# Editing a minibinder for an HPt domain

The target is a histidine-containing phosphotransfer (HPt) domain-containing protein from Micrococcaceae, and the sequence shown may be just one domain of it.

Target: MSPFDGLPPVPAIPYDDDTVPLLDSAVLHRLYEDLDNDEGVWKVFIRDFVALLPSRLESLRLAMTTGDSAGAMAAVLSLKTSSQMVGAERLADLALELERLIRQKAFDGDPSVVLPRLAAGCLVQIKQCAHQTRFFLELHL

The site is a helical surface where greasy residues, including F45, L77 and M85, lie among charged ones such as D34, D48 and R103. A 71-residue helical minibinder meets it mainly through its second and third helices.

Starting binder: DLEEMIEEVANIDDPDFDEAMEKIRRKFLKDTFKELKKLSPNLSRKYVKKIMERYAEKFSEYEKEYKKEKK

All structures and changes in binding here are computed, and none is measured in a lab. Each candidate edits the binder and is compared with the baseline, the best design so far.

## T32I + R54L

What affinity change is expected from T32I + R54L? A large increase, making this the baseline.

The binder's R54, in helix 3, pairs with the target's D34 but sits near its positively charged R30. Leucine packs against target D34 and M85 without that repulsion. In helix 2, I32 grazes target R56 and S78, where threonine had no steady contact. Either edit could drive the gain.

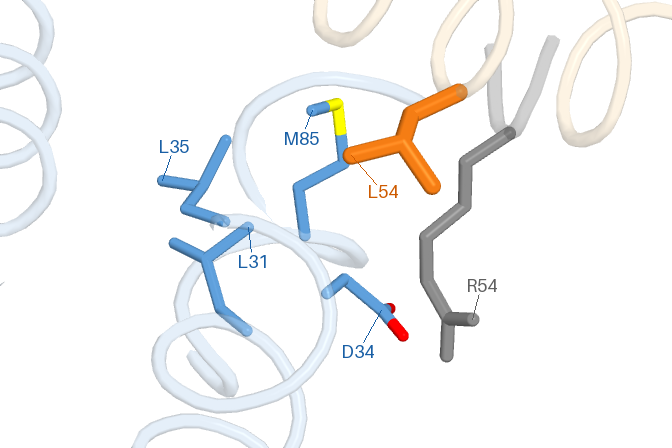
R54L beside target L31, D34, L35 and M85, with the old side chain gray, the new one orange and target residues blue. Throughout, dashed lines are the polar contacts of just the one model drawn; some don't hold up in repeat predictions, and the text doesn't count them.

## K27W + Y47A + E69D

Is K27W + Y47A + E69D an improvement? No, it is predicted to be a large step backward.

In the baseline, K27 rests on target G71 and A74, Y47 hydrogen-bonds to target D38 and covers V41, and E69 pairs with target R103. The candidate has no reliable modelled placement, so the cause stays unclear.

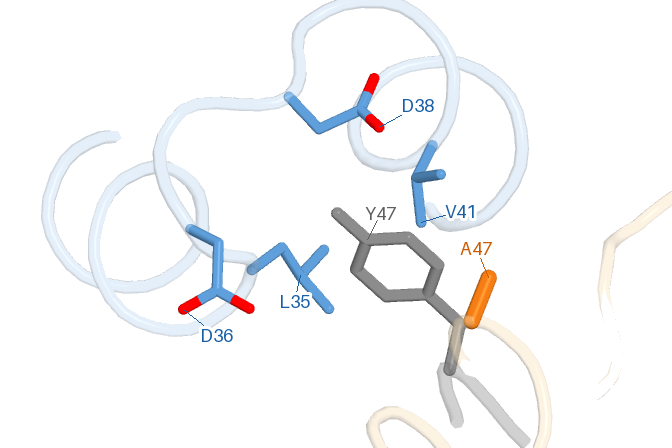
Y47A with target L35, D36, D38 and V41.

## K50R + I51K + Y62L

What do K50R + I51K + Y62L mean for binding? A large predicted reduction.

These helix 3 positions had supplied a salt bridge to target D36 and packing on target F45 and around L77, respectively. The binder now sits differently, and no replacement holds a steady contact. Placing lysine's charge against F45 may be part of the cost.

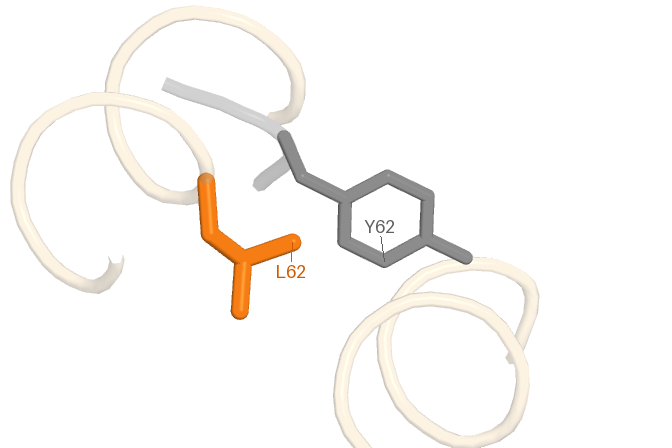
Y62L, with the old binder laid onto the new pose and no target residue close enough to draw.

## Y55Q

Would Y55Q make the binder better? Probably not; the prediction is worse.

Y55, in helix 3, spreads over target F45, T81, S82 and M85 and hydrogen-bonds to R56. Glutamine hydrogen-bonds to target T81 and S82 but loses F45 and R56. In this setting, the ring's broader reach seems worth more.

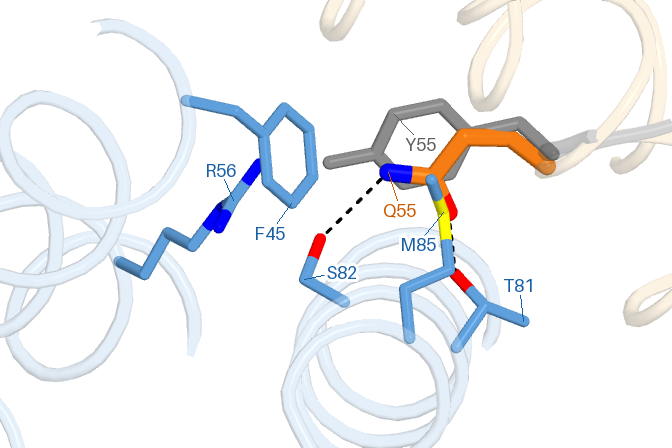
Y55Q among target F45, R56, T81, S82 and M85.

## I12E + Y47D

Suppose I12E + Y47D were present. Would the binder be poorer? Yes, much poorer by prediction.

Loop residue I12 has no steady target contact, while Y47 touches target D38 and V41. Aspartate there could repel D38, but the candidate cannot be placed with confidence, so this remains a guess.

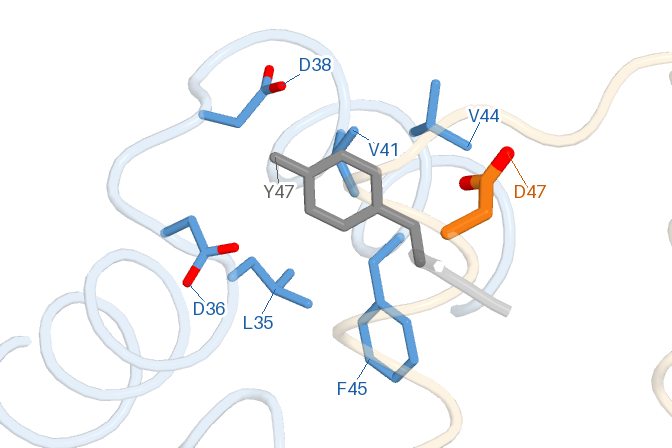
Y47D laid onto the baseline's pose, near target L35, D36, D38, V41, V44 and F45.

## Y55I + Y62V

Which way does Y55I + Y62V shift affinity? Likely far downward.

Smaller, branched side chains replace rings that cover the target's F45 and L77 patches. Lost packing is a plausible cause, though no dependable pose emerges to confirm it.

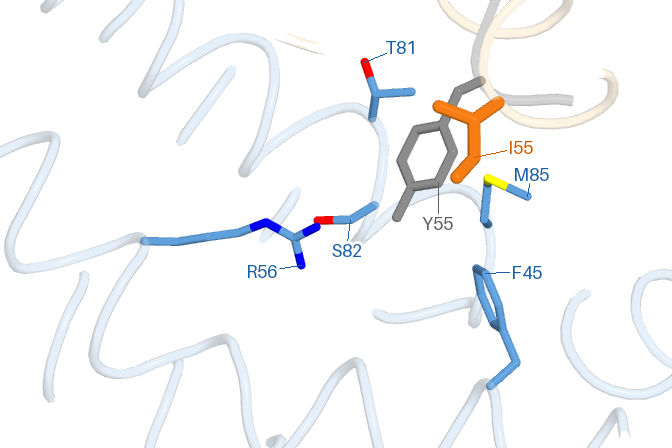
Y55I with target F45, R56, T81, S82 and M85.

## L36A + Y55F

How is affinity expected to change with L36A + Y55F? It falls sharply.

L36, in helix 2, only brushes target D48, and F55 lacks the hydroxyl needed for tyrosine's bond to target R56. These modest changes leave the binder without a convincing placement, which the old contacts do not readily explain.

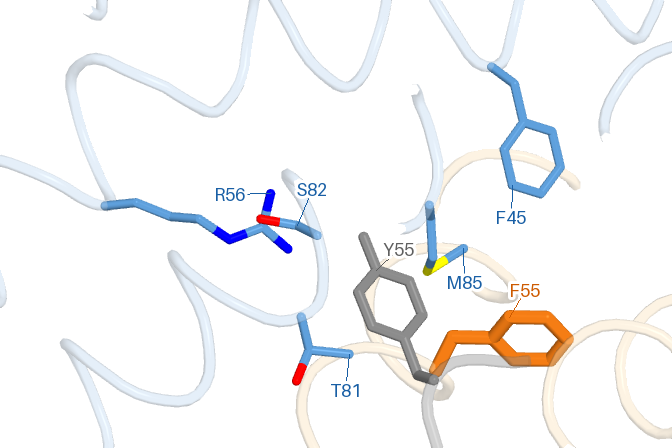
Y55F with target F45, R56, T81, S82 and M85.

## Y47D + L54A + Y62D

Does Y47D + L54A + Y62D improve on the baseline? No, it is a predicted step backward.

D47 brings a negative charge near target D38, and A54 hardly reaches target M85. D62 leaves the target's L77 patch for K80 and a hydrogen bond to T81, which apparently does not offset the losses.

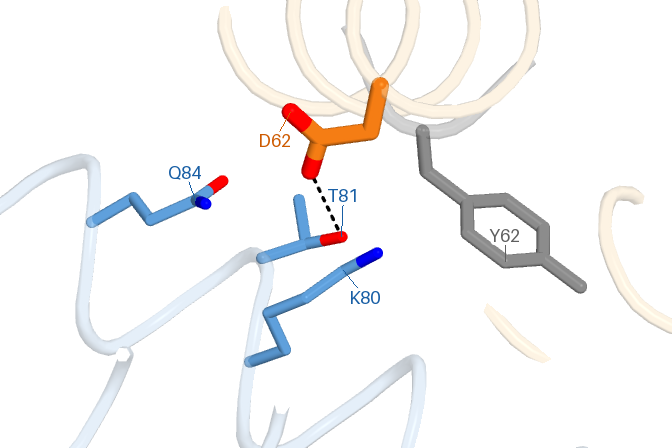
Y62D near target K80, T81 and Q84, with the old binder laid onto the new pose.

## K27L + L39M + E69D

How does binding respond to K27L + L39M + E69D? It is predicted to stay about the same, so the baseline stands.

In helix 2, L27 touches target A70 instead of G71 and A74, while M39 packs on target D48 and L52 as leucine does. D69 keeps the salt bridge to target R103. Similar chemistry seems to do similar work.

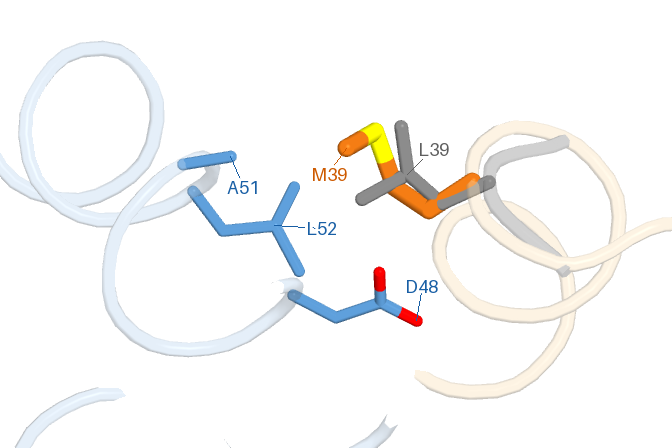
L39M against target D48, A51 and L52.

## Y62N

Would Y62N make a better binder? Probably, yes, and it becomes the baseline.

Tyrosine lies on target M73, L77, E99 and R103. Asparagine instead packs on target K80 and hydrogen-bonds to Q84, while the binder's M21 reaches L77 and its E63 pairs with R103. Some contacts disappear, including binder K50's bridge to target D36, but a small neutral amide seems to allow a better overall fit.

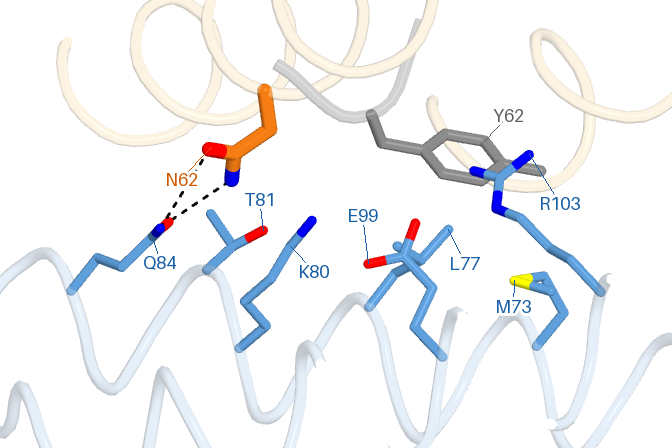
Y62N with target M73, L77, K80, T81, Q84, E99 and R103.

## D14S

With D14S, would the binder be poorer? No, it is modelled as about equally good, and the baseline stays.

Neither side chain at this loop position steadily touches the target, which probably explains the indifference.

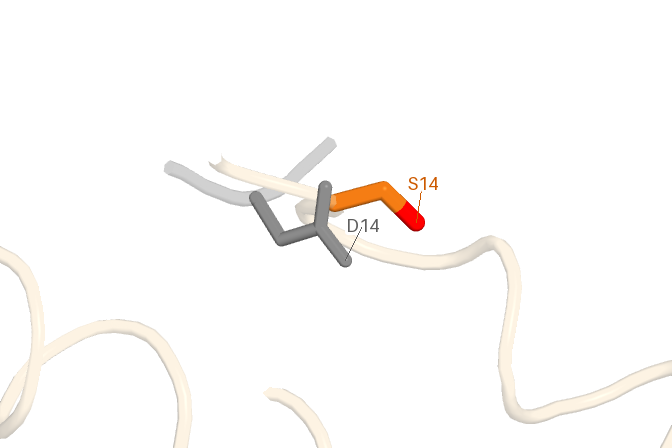
D14S, with no target residue close enough to draw.

## D14S + Y55Q

In which direction does D14S + Y55Q move affinity? Likely downward.

S14 again stays clear of the target. Q55 keeps target M85 but gives up tyrosine's packing on F45 and S82. Since D14S alone is neutral, Y55Q is the probable cause.

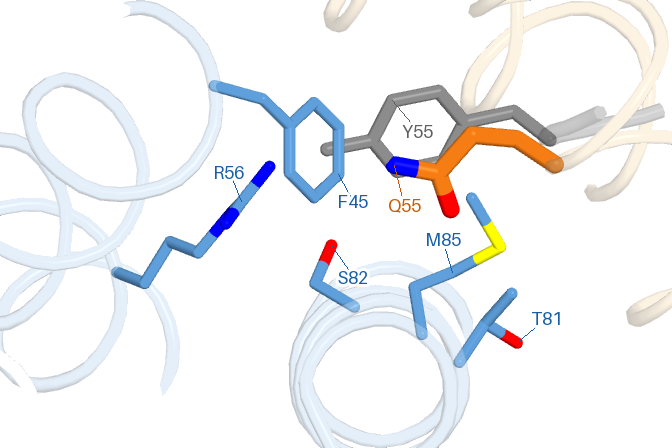
Y55Q near target F45, R56, T81, S82 and M85.

## I51Y + Y66D

What is the expected effect of I51Y + Y66D on affinity? A large decrease.

Y51 packs on target F45, as isoleucine does. Further along helix 3, D66 abandons tyrosine's packing on target R103 and, with the binder's E63, approaches the acidic target E99. Repulsion may contribute, as may the extra bulk at 51.

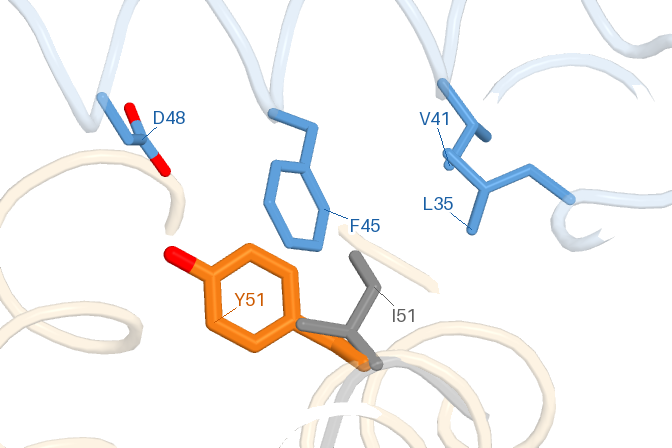
I51Y with target L35, V41, F45 and D48.

## F33Y + S40E

Is F33Y + S40E an advance? No, it is predicted to be on par and is not kept.

Position 33 makes no steady contact either way. Loop residue S40 hydrogen-bonds to target R47 and D48; glutamate forms a salt bridge with the former but sits near the latter's like charge. The effects may cancel.

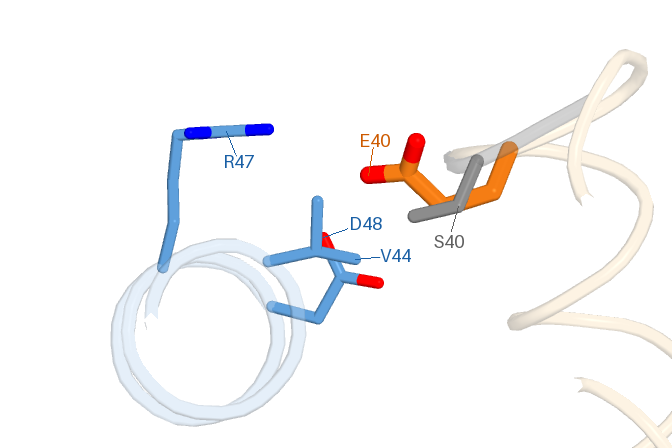
S40E beside target V44, R47 and D48.

## K58R

What does K58R do to binding? It leaves the prediction essentially unaltered, and the baseline holds.

Both long, positive side chains lie across target T81, Q84 and M85 from helix 3, so they appear interchangeable.

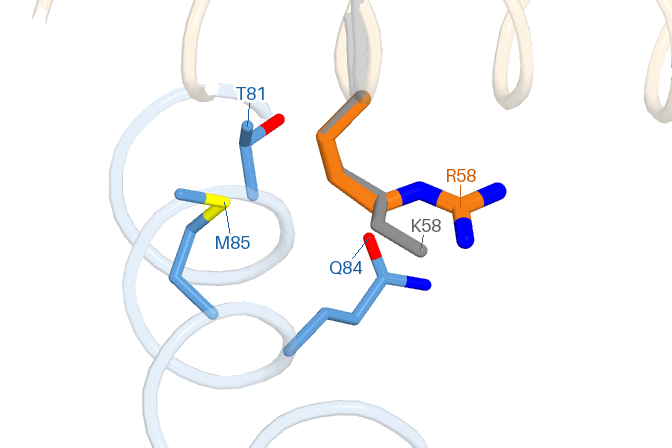
K58R across target T81, Q84 and M85.

## P15V + Y47D + N62D

Would P15V + Y47D + N62D help? Probably not; it looks worse in the prediction.

Loop position 15 has no steady contact before or after. D47 trades a hydrogen bond to target D38 for likely repulsion, and D62 keeps target K80 but loses the bond to Q84. Either aspartate could be responsible.

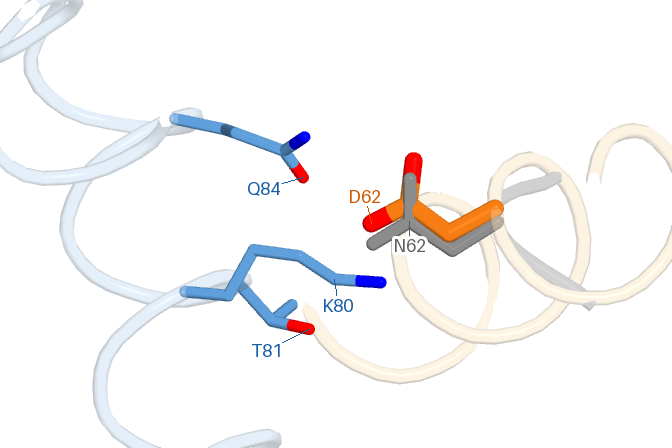
N62D with target K80, T81 and Q84.

## K50F + Y55M

Suppose the binder carried K50F + Y55M. Would it be poorer? Yes, it is predicted to be far poorer.

The binder settles into another pose. F50 loses lysine's faint touch on target D34 and L35, and M55 retains target M85 but not F45 or S82. Losing hold of F45 may again matter.

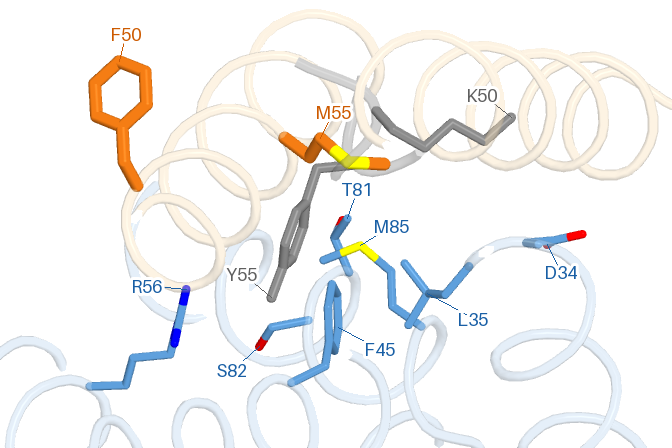
Y55M and K50F with target D34, L35, F45, R56, T81, S82 and M85.

## I6V + Y47N + Y55Q

Where does I6V + Y47N + Y55Q take affinity? Likely upward, and this becomes the baseline.

Position 6, in helix 1, has no steady contact. N47 lets go of target D38 but keeps V41, without aspartate's charge. This time Q55 packs on target F45 as well as M85, and the binder's I24 gains target L77. The companion edits may let glutamine sit differently, though none can be credited alone.

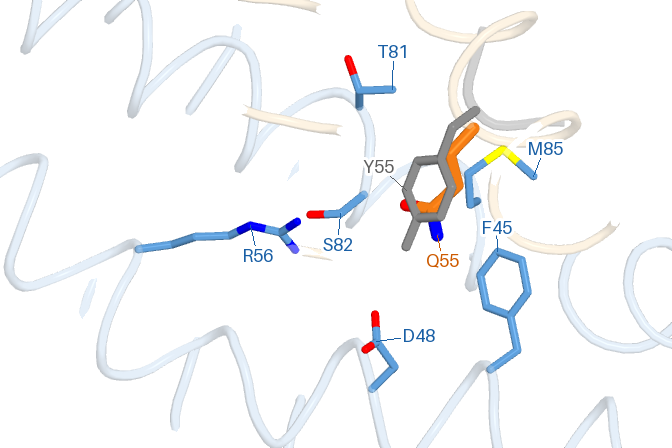
Y55Q with target F45, D48, R56, T81, S82 and M85.

## I24Y + F28D + N47W

What affinity change is expected from I24Y + F28D + N47W? A decrease.

In helix 2, Y24 keeps target A74 but loses isoleucine's packing on M73 and L77. D28 swaps phenylalanine's packing for a salt bridge to target R56 and a hydrogen bond to S78. W47 spreads beyond target V41 to L35, D36 and D38. These additions apparently fail to repay the lost greasy contacts.

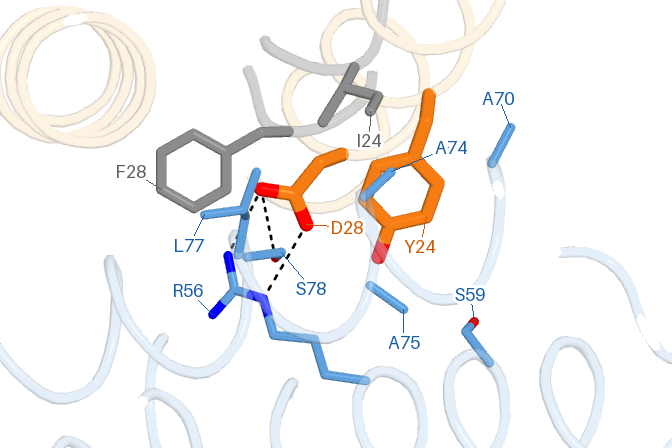
I24Y and F28D with target R56, S59, A70, A74, A75, L77 and S78.

## What this target wants

The best design carries I6V + T32I + Y47N + R54L + Y55Q + Y62N and is predicted to bind far better than the start.

Final binder: DLEEMVEEVANIDDPDFDEAMEKIRRKFLKDIFKELKKLSPNLSRKNVKKIMELQAEKFSENEKEYKKEKK

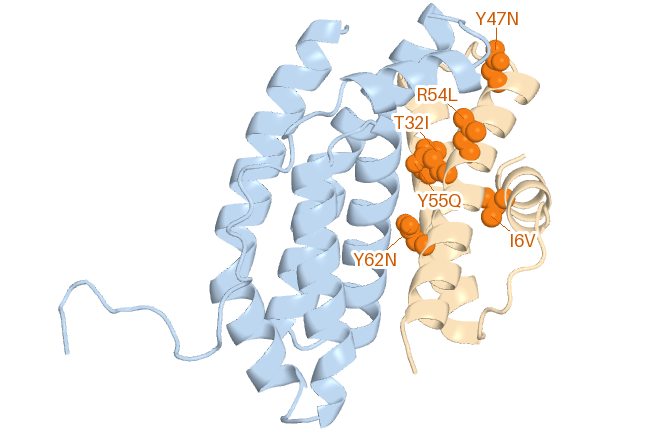
The final complex, with the target pale blue, the binder pale orange and side chains that differ from the start as orange spheres.

The predictions favor a greasy core: binder M21, I24, F28 and F59 around the target's L77 and T81, I51 on its V41 and F45, and L54 by its D34 and L35. Binder 55 does best when it reaches target F45 and M85, which glutamine manages only in some settings.

Around that core, they favor a small neutral amide at binder 62 beside target K80 and Q84, a long basic residue at 58, and leucine or methionine at 39 near target D48. Binder E63 and E69 complement target R103 and R100.

They disfavor designs that uncover target F45 or put aspartate at binder 47 or 66, near target D38 and E99. Most of these lessons come from combined edits, so the clearest support for a single change belongs to Y62N.